# Nanobody substitutions against a RidA family protein

The target is a RidA family protein from unclassified Chloroflexota.

Target sequence: MITRQESRHVITGHESKLDGKPAYSSAVVAGGTIYLAGATSGRDAAGNVVGRGDIEAQTIAVFESLKSTLAATHATFADLTKITVLATKLEYRAKIGEVRSRYIPQPPPASTFMVVSSLADPEFLVEIEGIAVVSAKA

Starting nanobody, numbered sequentially along the chain: QVQLQESGGGLVQAGGSLRLSCAVSGITVSDYFMYWYRQAPGKQRELVAIIFRSGSTFYADSAKGRFTISRDNTKNTVYLQMDNLKPEDTAVYYCNAQKGKDDYWGQGTQVTVSS

A model of the two together, with the target as the first chain:
């Protein structure tokens, strides 16, 4: 018999909307595993991309957004097991790595880096998704 | 020698406003990412706001809609305008400048919001 595992959905209010409702969850928590939606730098109140043209600023905004979402799931960057980094240019890799090292402690999660032709808005330069696991050690 | 000096803290009634200043010497504020953090007694230090080198801003959820970070490049000074203050905003507020491996902190200024 297969049973459906109950999950908890985190809505931060920053998600894009469909008919006034969030189009996705920023995180889903299921069985001690946390699935993080890809975070971008987002938009300011005027609708402009935060950190436009500045990969360091956008990466900082991404990690601060992920930090907030992890906190809402009672987790930290120490609980990350996997991240996937999507960048729009290979040359961004070094700067993304520098910013990442300020947020993610040792030992680091498993990691994928890839270059894509575009993110959901061509002014987004980086998007990072992840998986965290909160162990039963607490 | 880099120095960040916060000022403008104090005691204010709930619903009131304060403006914090961070006067900076030894670096140019527009070259750095400038942060405000706060730390309440018995709590971990938490982000309040960032102003990026371009002038764009990022706010923690607790600050959105009530607080405004800004920068005056001619005075080399960063501000935090705090409106509609609540008792839970009571904390020591810290200014922070980051660029690459550089990480400079001010001494903090106390904000106390009475009910």
């Amino acid at each position: 018999m297969i049973t459906r595992q109950e999950s908890r959905h985190v809505i931060t209010g920053h998600e894009s909307k469909l008919d006034g409702k969030p189009a996705y969850s920023s995180a889903v928590v299921a069985g001690g595993t946390i699935y993080l939606a890809g975070a971008t730098s987002g938009r300011d109140a005027a609708g402009n991309v935060v950190g436009r043209g500045d990969i360091e600023a956008q990466t900082i905004a991404v990690f601060e957004s992920l930090k907030s979402t992890l906190a809402a799931t009672h987790a930290t960057f120490a609980d990350l097991t996997k991240i996937t980094v999507l960048a729009t240019k290979l040359e961004y890799r070094a700067k993304i790595g520098e910013v990442r090292s300020r947020y993610i402690p040792q030992p680091p999660p498993a990691s994928t880096f890839m270059v894509v032709s575009s993110l959901a808005d061509p002014e987004f330069l980086v998007e990072i998704e992840g998986i965290a696991v909160v162990s039963a050690k607490a | 020698q880099v120095q960040l000096q916060e000022s403008g803290g104090g005691l204010v009634q709930a619903g009131g406003s304060l403006r914090l200043s961070c006067a900076v010497s030894g670096i140019t504020v527009s070259d750095y990412f400038m942060y405000w953090y706060r730390q309440a007694p018995g709590k971990q230090r938490e982000l309040v706001a960032i102003i990026f080198r371009s002038g764009s801003t990022f706010y923690a959820d607790s600050a959105k809609g009530r607080f405004t970070i800004s920068r005056d490049n001619t005075k080399n000074t960063v501000y935090l305008q705090m409106d509609n203050l609540k008792p839970e905003d009571t904390a020591v507020y810290y200014c922070n400048a980051q660029k690459g491996k550089d990480d400079y902190w001010g001494q903090g200024t106390q904000v106390t919001v009475s009910s």

Every structure and binding effect described here was computed rather than measured.

## 1. F52L

Let's begin in the binder's CDR2 with F52L, which made predicted affinity much lower than that of the starting design. The phenylalanine had rested against three hydrophobic target residues: V50 in a loop, and A57 and I60 in a helix. With leucine, the complex could not be modelled reliably. Leucine is hydrophobic too, so the patch may have needed the breadth of a flat ring. We kept the starting design.

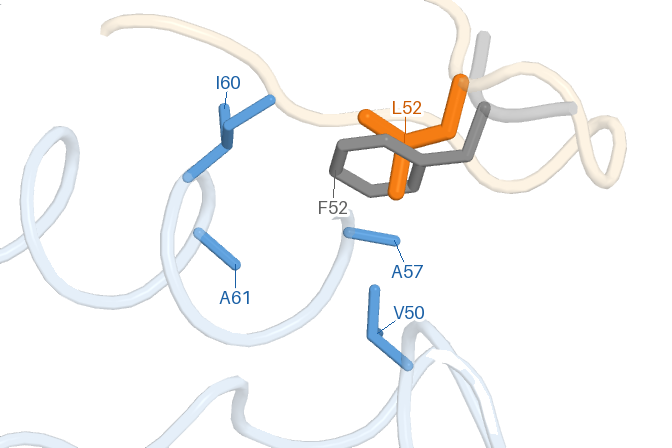
F52L is shown near target V50, A57, I60 and A61, with the old side chain gray, the new one orange and the target's residues blue. Throughout, dashed lines are the polar contacts of just the one model drawn; the text goes by what most predictions agree on, which may be fewer bonds.

## 2. F58H

Further along CDR2, F58H also gave much lower predicted affinity. The binder's F58 had lain against A61 and E64 on the target's helical surface, and the histidine variant had no dependable placement. Histidine keeps a ring, but a smaller and more polar one, which probably made a poorer cover for the methyl group of A61 and the carbon stem of E64.

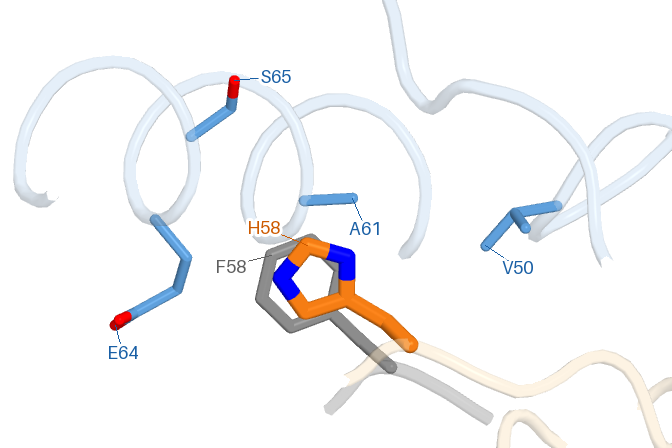
F58H is seen with target V50, A61, E64 and S65.

## 3. F52M

Back at binder position 52, predicted affinity was much lower with F52M. Methionine is flexible and can often adapt to a hydrophobic surface such as the target's V50, A57 and I60. Yet no convincing complex emerged. As with leucine, we can infer that hydrophobic character alone could not stand in for the ring.

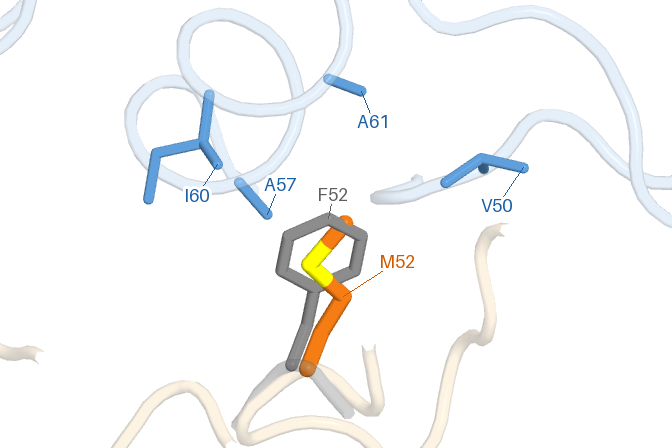
F52M appears beside target V50, A57, I60 and A61.

## 4. G100L

Now to CDR3, where G100L left predicted affinity lower. The binder's glycine had only grazed target E56 and R102, whereas leucine pressed against E56, K95 and E98. Why would more contact not help? All of those partners are charged, making them unpromising company for a hydrophobic side chain. The loop may also have missed glycine's backbone freedom. Glycine stayed.

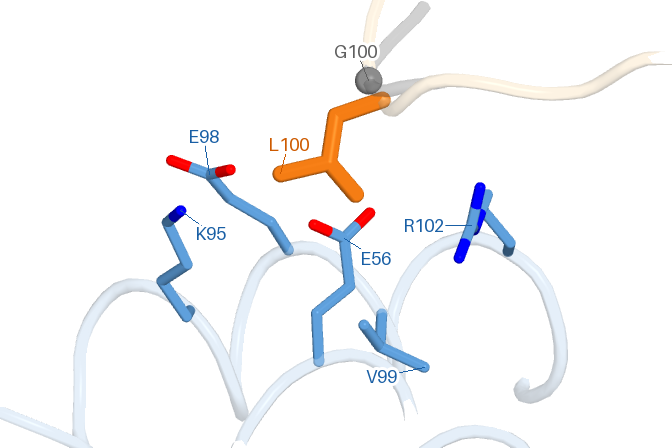
G100L is drawn with target E56, K95, E98, V99 and R102.

## 5. F52W

With F52W, predicted affinity came out much lower than the starting design's. Here the side chain remained aromatic, but the fit against target V50, A57 and I60 gave way to an uncertain binding arrangement. Tryptophan's fused rings may simply have been too bulky, which would mean that shape mattered as well as chemistry.

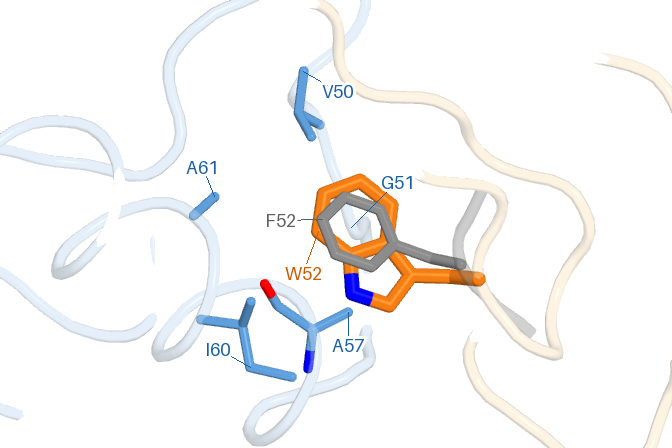
F52W is shown among target V50, G51, A57, I60 and A61.

## 6. F33K

In CDR1, F33K led to much lower predicted affinity. The binder's F33 had covered target E56, A57 and I60. You might expect lysine to pair with that glutamate, but the variant could not be placed on the target with confidence. Replacing a broad ring with a thin, charged chain probably sacrificed the hydrophobic fit over A57 and I60.

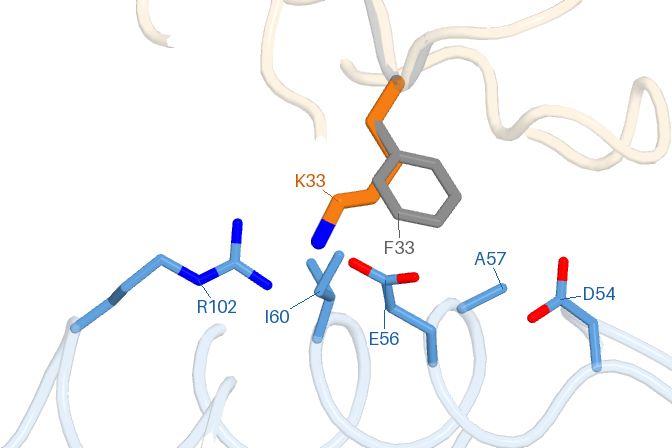
The F33K variant is laid onto the earlier design's pose, with target D54, E56, A57, I60 and R102.

## 7. Q98K

Next came Q98K in CDR3, and predicted affinity was higher. The binder's glutamine had formed a hydrogen bond with target R102, while lysine held no lasting contact with the target, so the contacts do not explain the gain. Extra positive charge might have suited a site containing D54, E56 and E64, but that is speculation. This variant became the best design so far, and we carried K98 forward.

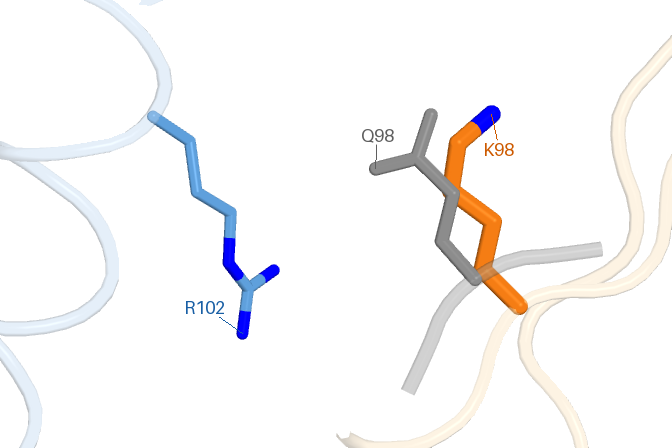
Q98K is shown with target R102.

## 8. F52T

On that new background, F52T produced much lower predicted affinity. Threonine is short, branched and partly polar, with little surface to offer target V50, A57 and I60, where phenylalanine had sat. No trustworthy complex was obtained, consistent with a patch that needed more hydrophobic coverage.

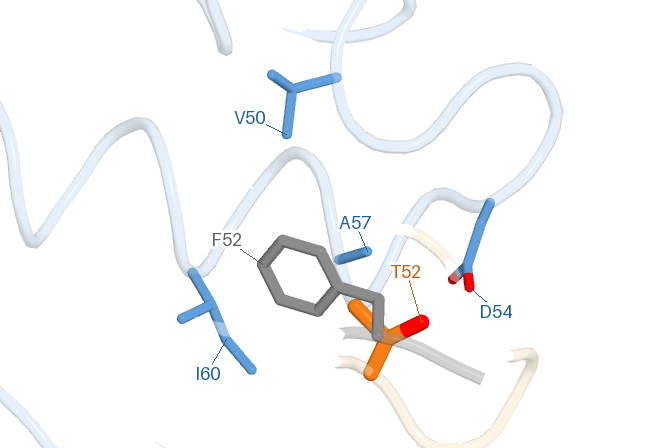
F52T is seen near target V50, D54, A57 and I60.

## 9. F33Y

Returning to CDR1, F33Y gave higher predicted affinity than the best design so far. Like phenylalanine, tyrosine lay against target E56, A57 and I60. It also made hydrogen bonds to D54 and to the backbone of A57.

Compare this with lysine at the same position. Tyrosine preserved the ring and added a hydroxyl within reach of polar partners, and that combination probably accounted for the improvement. The best design so far now carried F33Y/Q98K.

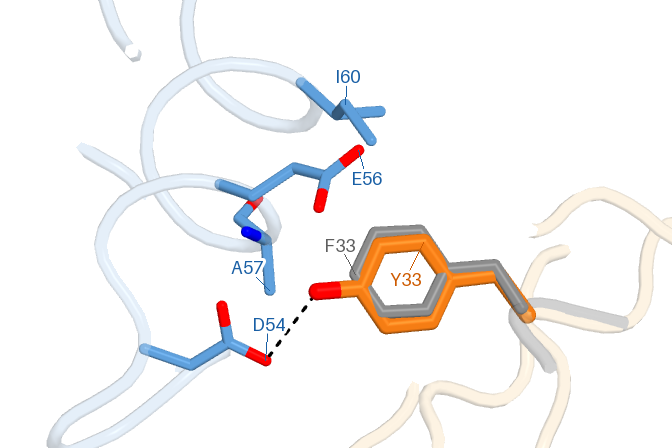
F33Y is drawn with target D54, E56, A57 and I60.

## 10. R53I

For R53I, in CDR2, predicted affinity was much lower. In the starting design, the binder's R53 had formed salt bridges with target D54 and E56, though in the best design so far it only brushed them. Isoleucine made no persistent contact, and the binder's Y33 also lost its packing against target A57.

So a light contact could still matter. Arginine may have supplied charge attraction at a distance, or helped to keep the neighbouring interface in position. We retained it.

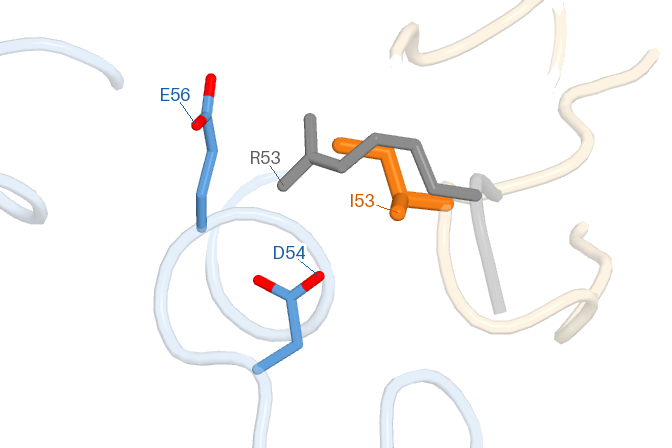
R53I appears with target D54 and E56.

## 11. F52V

Predicted affinity was much lower for F52V. In the best design so far, the binder's F52 sat against target A57 and I60; with valine, the binding geometry was unresolved. Valine has roughly threonine's shape without the hydroxyl, so polarity was unlikely to be the whole problem with threonine. Both were probably too short to replace the ring.

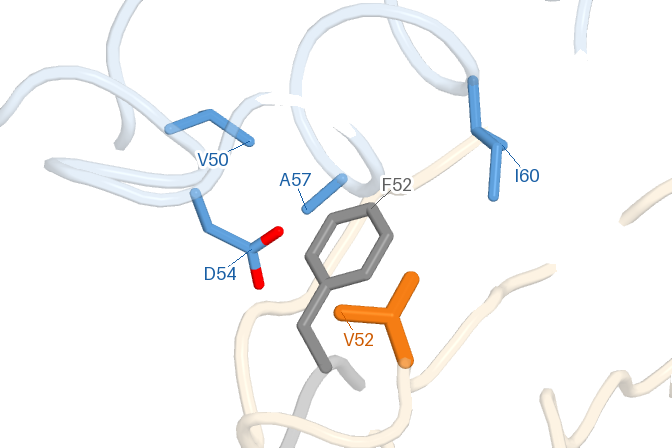
F52V is shown beside target V50, D54, A57 and I60.

## 12. Y35S

The CDR1 substitution Y35S resulted in lower predicted affinity. The binder's Y35 had made only slight contact with target I60, and serine made none that lasted. But look at what happened nearby: the binder's Y33 lost both its hydrogen bond to target D54 and its packing on A57. This suggests that Y35 helped hold Y33 in place, and it stayed in the design.

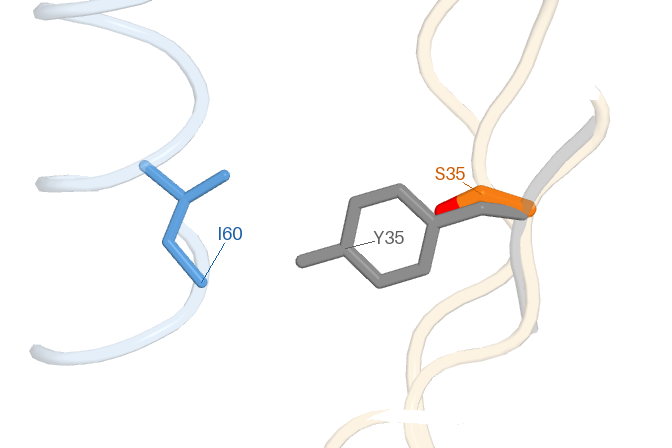
Y35S is seen with target I60.

## 13. F58S

F58S brought predicted affinity much lower than that of the best design so far. By this point the binder's F58 touched target V50 as well as A61 and E64, spanning loop and helix. Serine could hardly cover that distance, and its variant yielded no reliable complex. Together with histidine, it pointed to a need for a sizeable nonpolar face here.

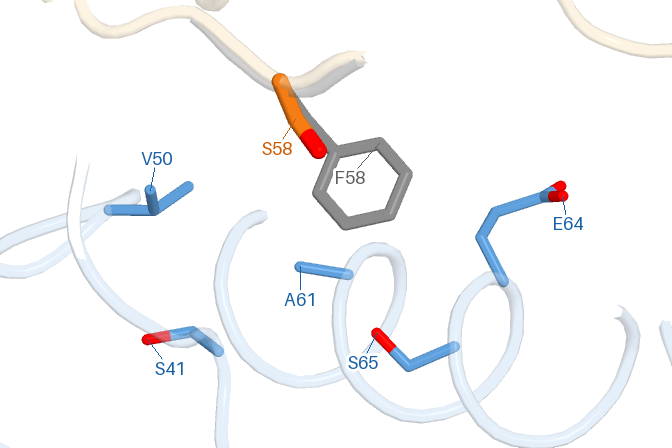
The F58S variant is laid onto the earlier design's pose, with target S41, V50, A61, E64 and S65.

## 14. F52Y

What about F52Y? Its predicted affinity was much lower. Only a hydroxyl was added to the ring that had rested on target A57 and I60, yet the nanobody no longer had a well-defined placement. The same chemical change had helped at binder position 33, where it found hydrogen-bond partners. Here the hydroxyl may have been crowded, or buried without a partner. Phenylalanine remained.

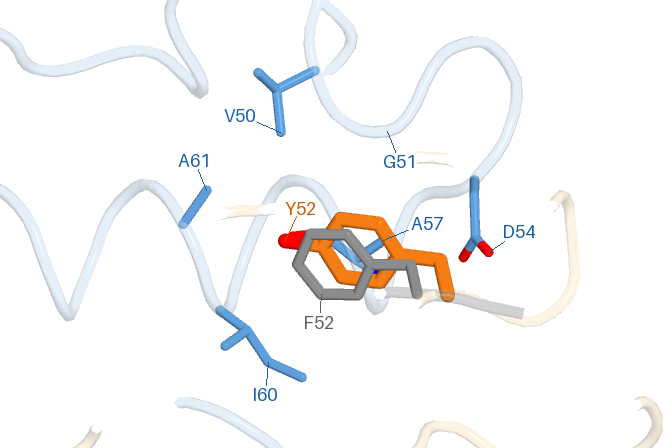
F52Y is drawn among target V50, G51, D54, A57, I60 and A61.

## 15. R53Y

With R53Y, predicted affinity was lower. Arginine had lightly touched target D54 and E56, while tyrosine just reached D54. The penalty was smaller than with isoleucine, perhaps because tyrosine is longer and has a polar tip. Both replacements removed the positive charge, which supported the idea that it was useful beside these acidic residues.

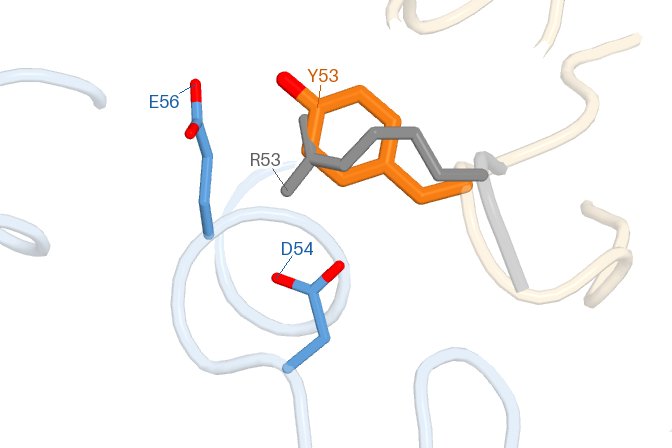
R53Y is shown near target D54 and E56.

## 16. F58W

Enlarging the ring through F58W also left predicted affinity lower. Tryptophan contacted the same target residues as phenylalanine, V50, A61 and E64, so the partners alone do not explain the loss. Its broad face presumably preserved more of the fit than histidine or serine had, but the extra bulk may have sat less comfortably. We kept F58.

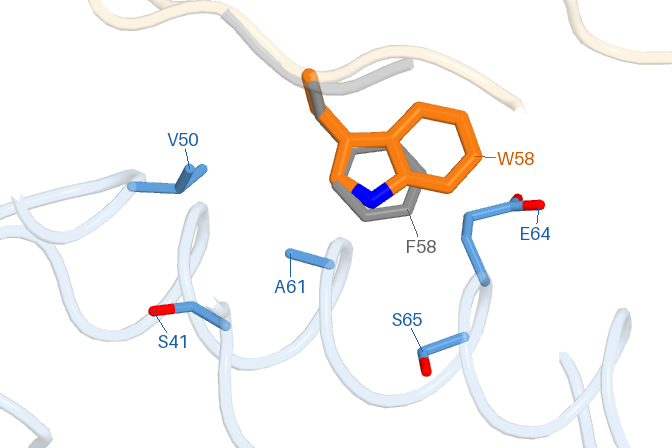
F58W appears with target S41, V50, A61, E64 and S65.

## 17. K101T

In CDR3, K101T left predicted affinity essentially unchanged. Neither lysine nor threonine maintained contact with the target, which would explain the tolerance. Notice that removing this positive charge had no clear cost, so any benefit of charge probably depended on its location. The substitution was not carried forward.

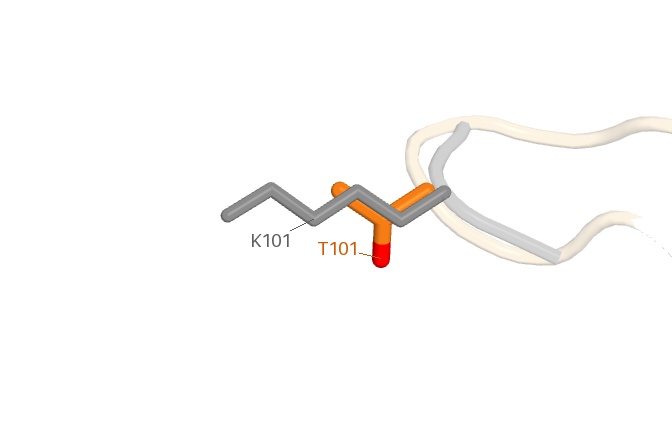
K101T is shown with no target residue close enough to be drawn.

## 18. F58Y

For F58Y, predicted affinity was about the same as for the best design so far. Tyrosine kept the packing against target A61 and E64, lost the contact with V50, and gained a hydrogen bond to the backbone of S65. The gain and the loss may have cancelled out, and phenylalanine was retained.

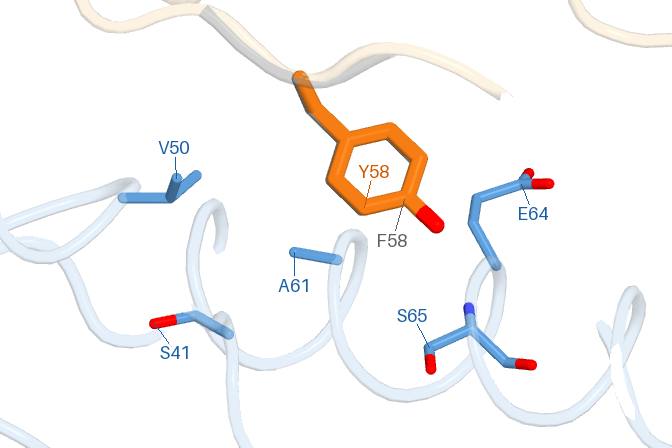
F58Y is seen with target S41, V50, A61, E64 and S65.

## The resulting design and what the target wants

The best design overall was F33Y/Q98K, with much higher predicted affinity than the starting nanobody and a confidently modelled interface.

Final sequence: QVQLQESGGGLVQAGGSLRLSCAVSGITVSDYYMYWYRQAPGKQRELVAIIFRSGSTFYADSAKGRFTISRDNTKNTVYLQMDNLKPEDTAVYYCNAKKGKDDYWGQGTQVTVSS

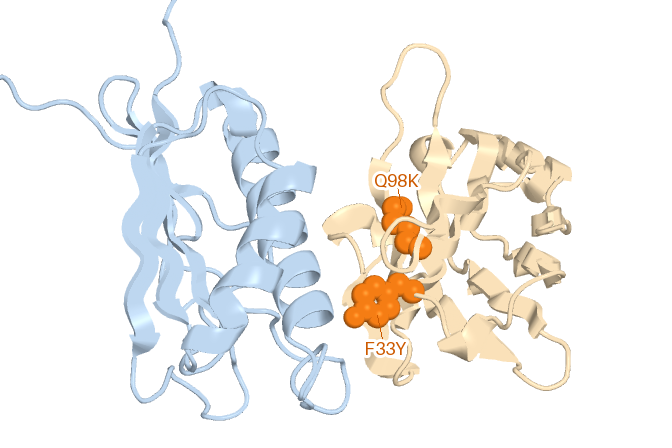
The whole final complex is shown with the target pale blue, the binder pale orange and the side chains that differ from the start as orange spheres.

So what should we take away? The predictions favored three aromatic binder residues over the target's helical surface and adjoining loop, each with its own requirements. Position 52, against target A57 and I60, was the strictest: every replacement for phenylalanine was heavily penalized. Position 33 did best with tyrosine, which covered E56, A57 and I60 while hydrogen bonding to D54 and the A57 backbone. Position 58, over target A61 and E64, accepted phenylalanine or tyrosine.

Around that core, the predictions favored keeping the binder's R53 near the acidic D54 and E56, Y35 as a likely support for Y33, and glycine at 100. Lysine was preferred to glutamine at 98 for reasons the contacts left open, while 101 tolerated threonine. In the final model, binder L47 also rested on target E64, S56 hydrogen bonded to the backbone of G51, and D61 to S68, although none of these binder positions was varied.

The predictions argued against swapping the core rings for smaller or nonaromatic side chains, enlarging 52 or 58 to tryptophan, adding a hydroxyl at 52, removing the charge at 53, or placing leucine at 100 among charged target residues. They favored closely fitting rings, with a polar group added where it could find a partner and leave the packing intact.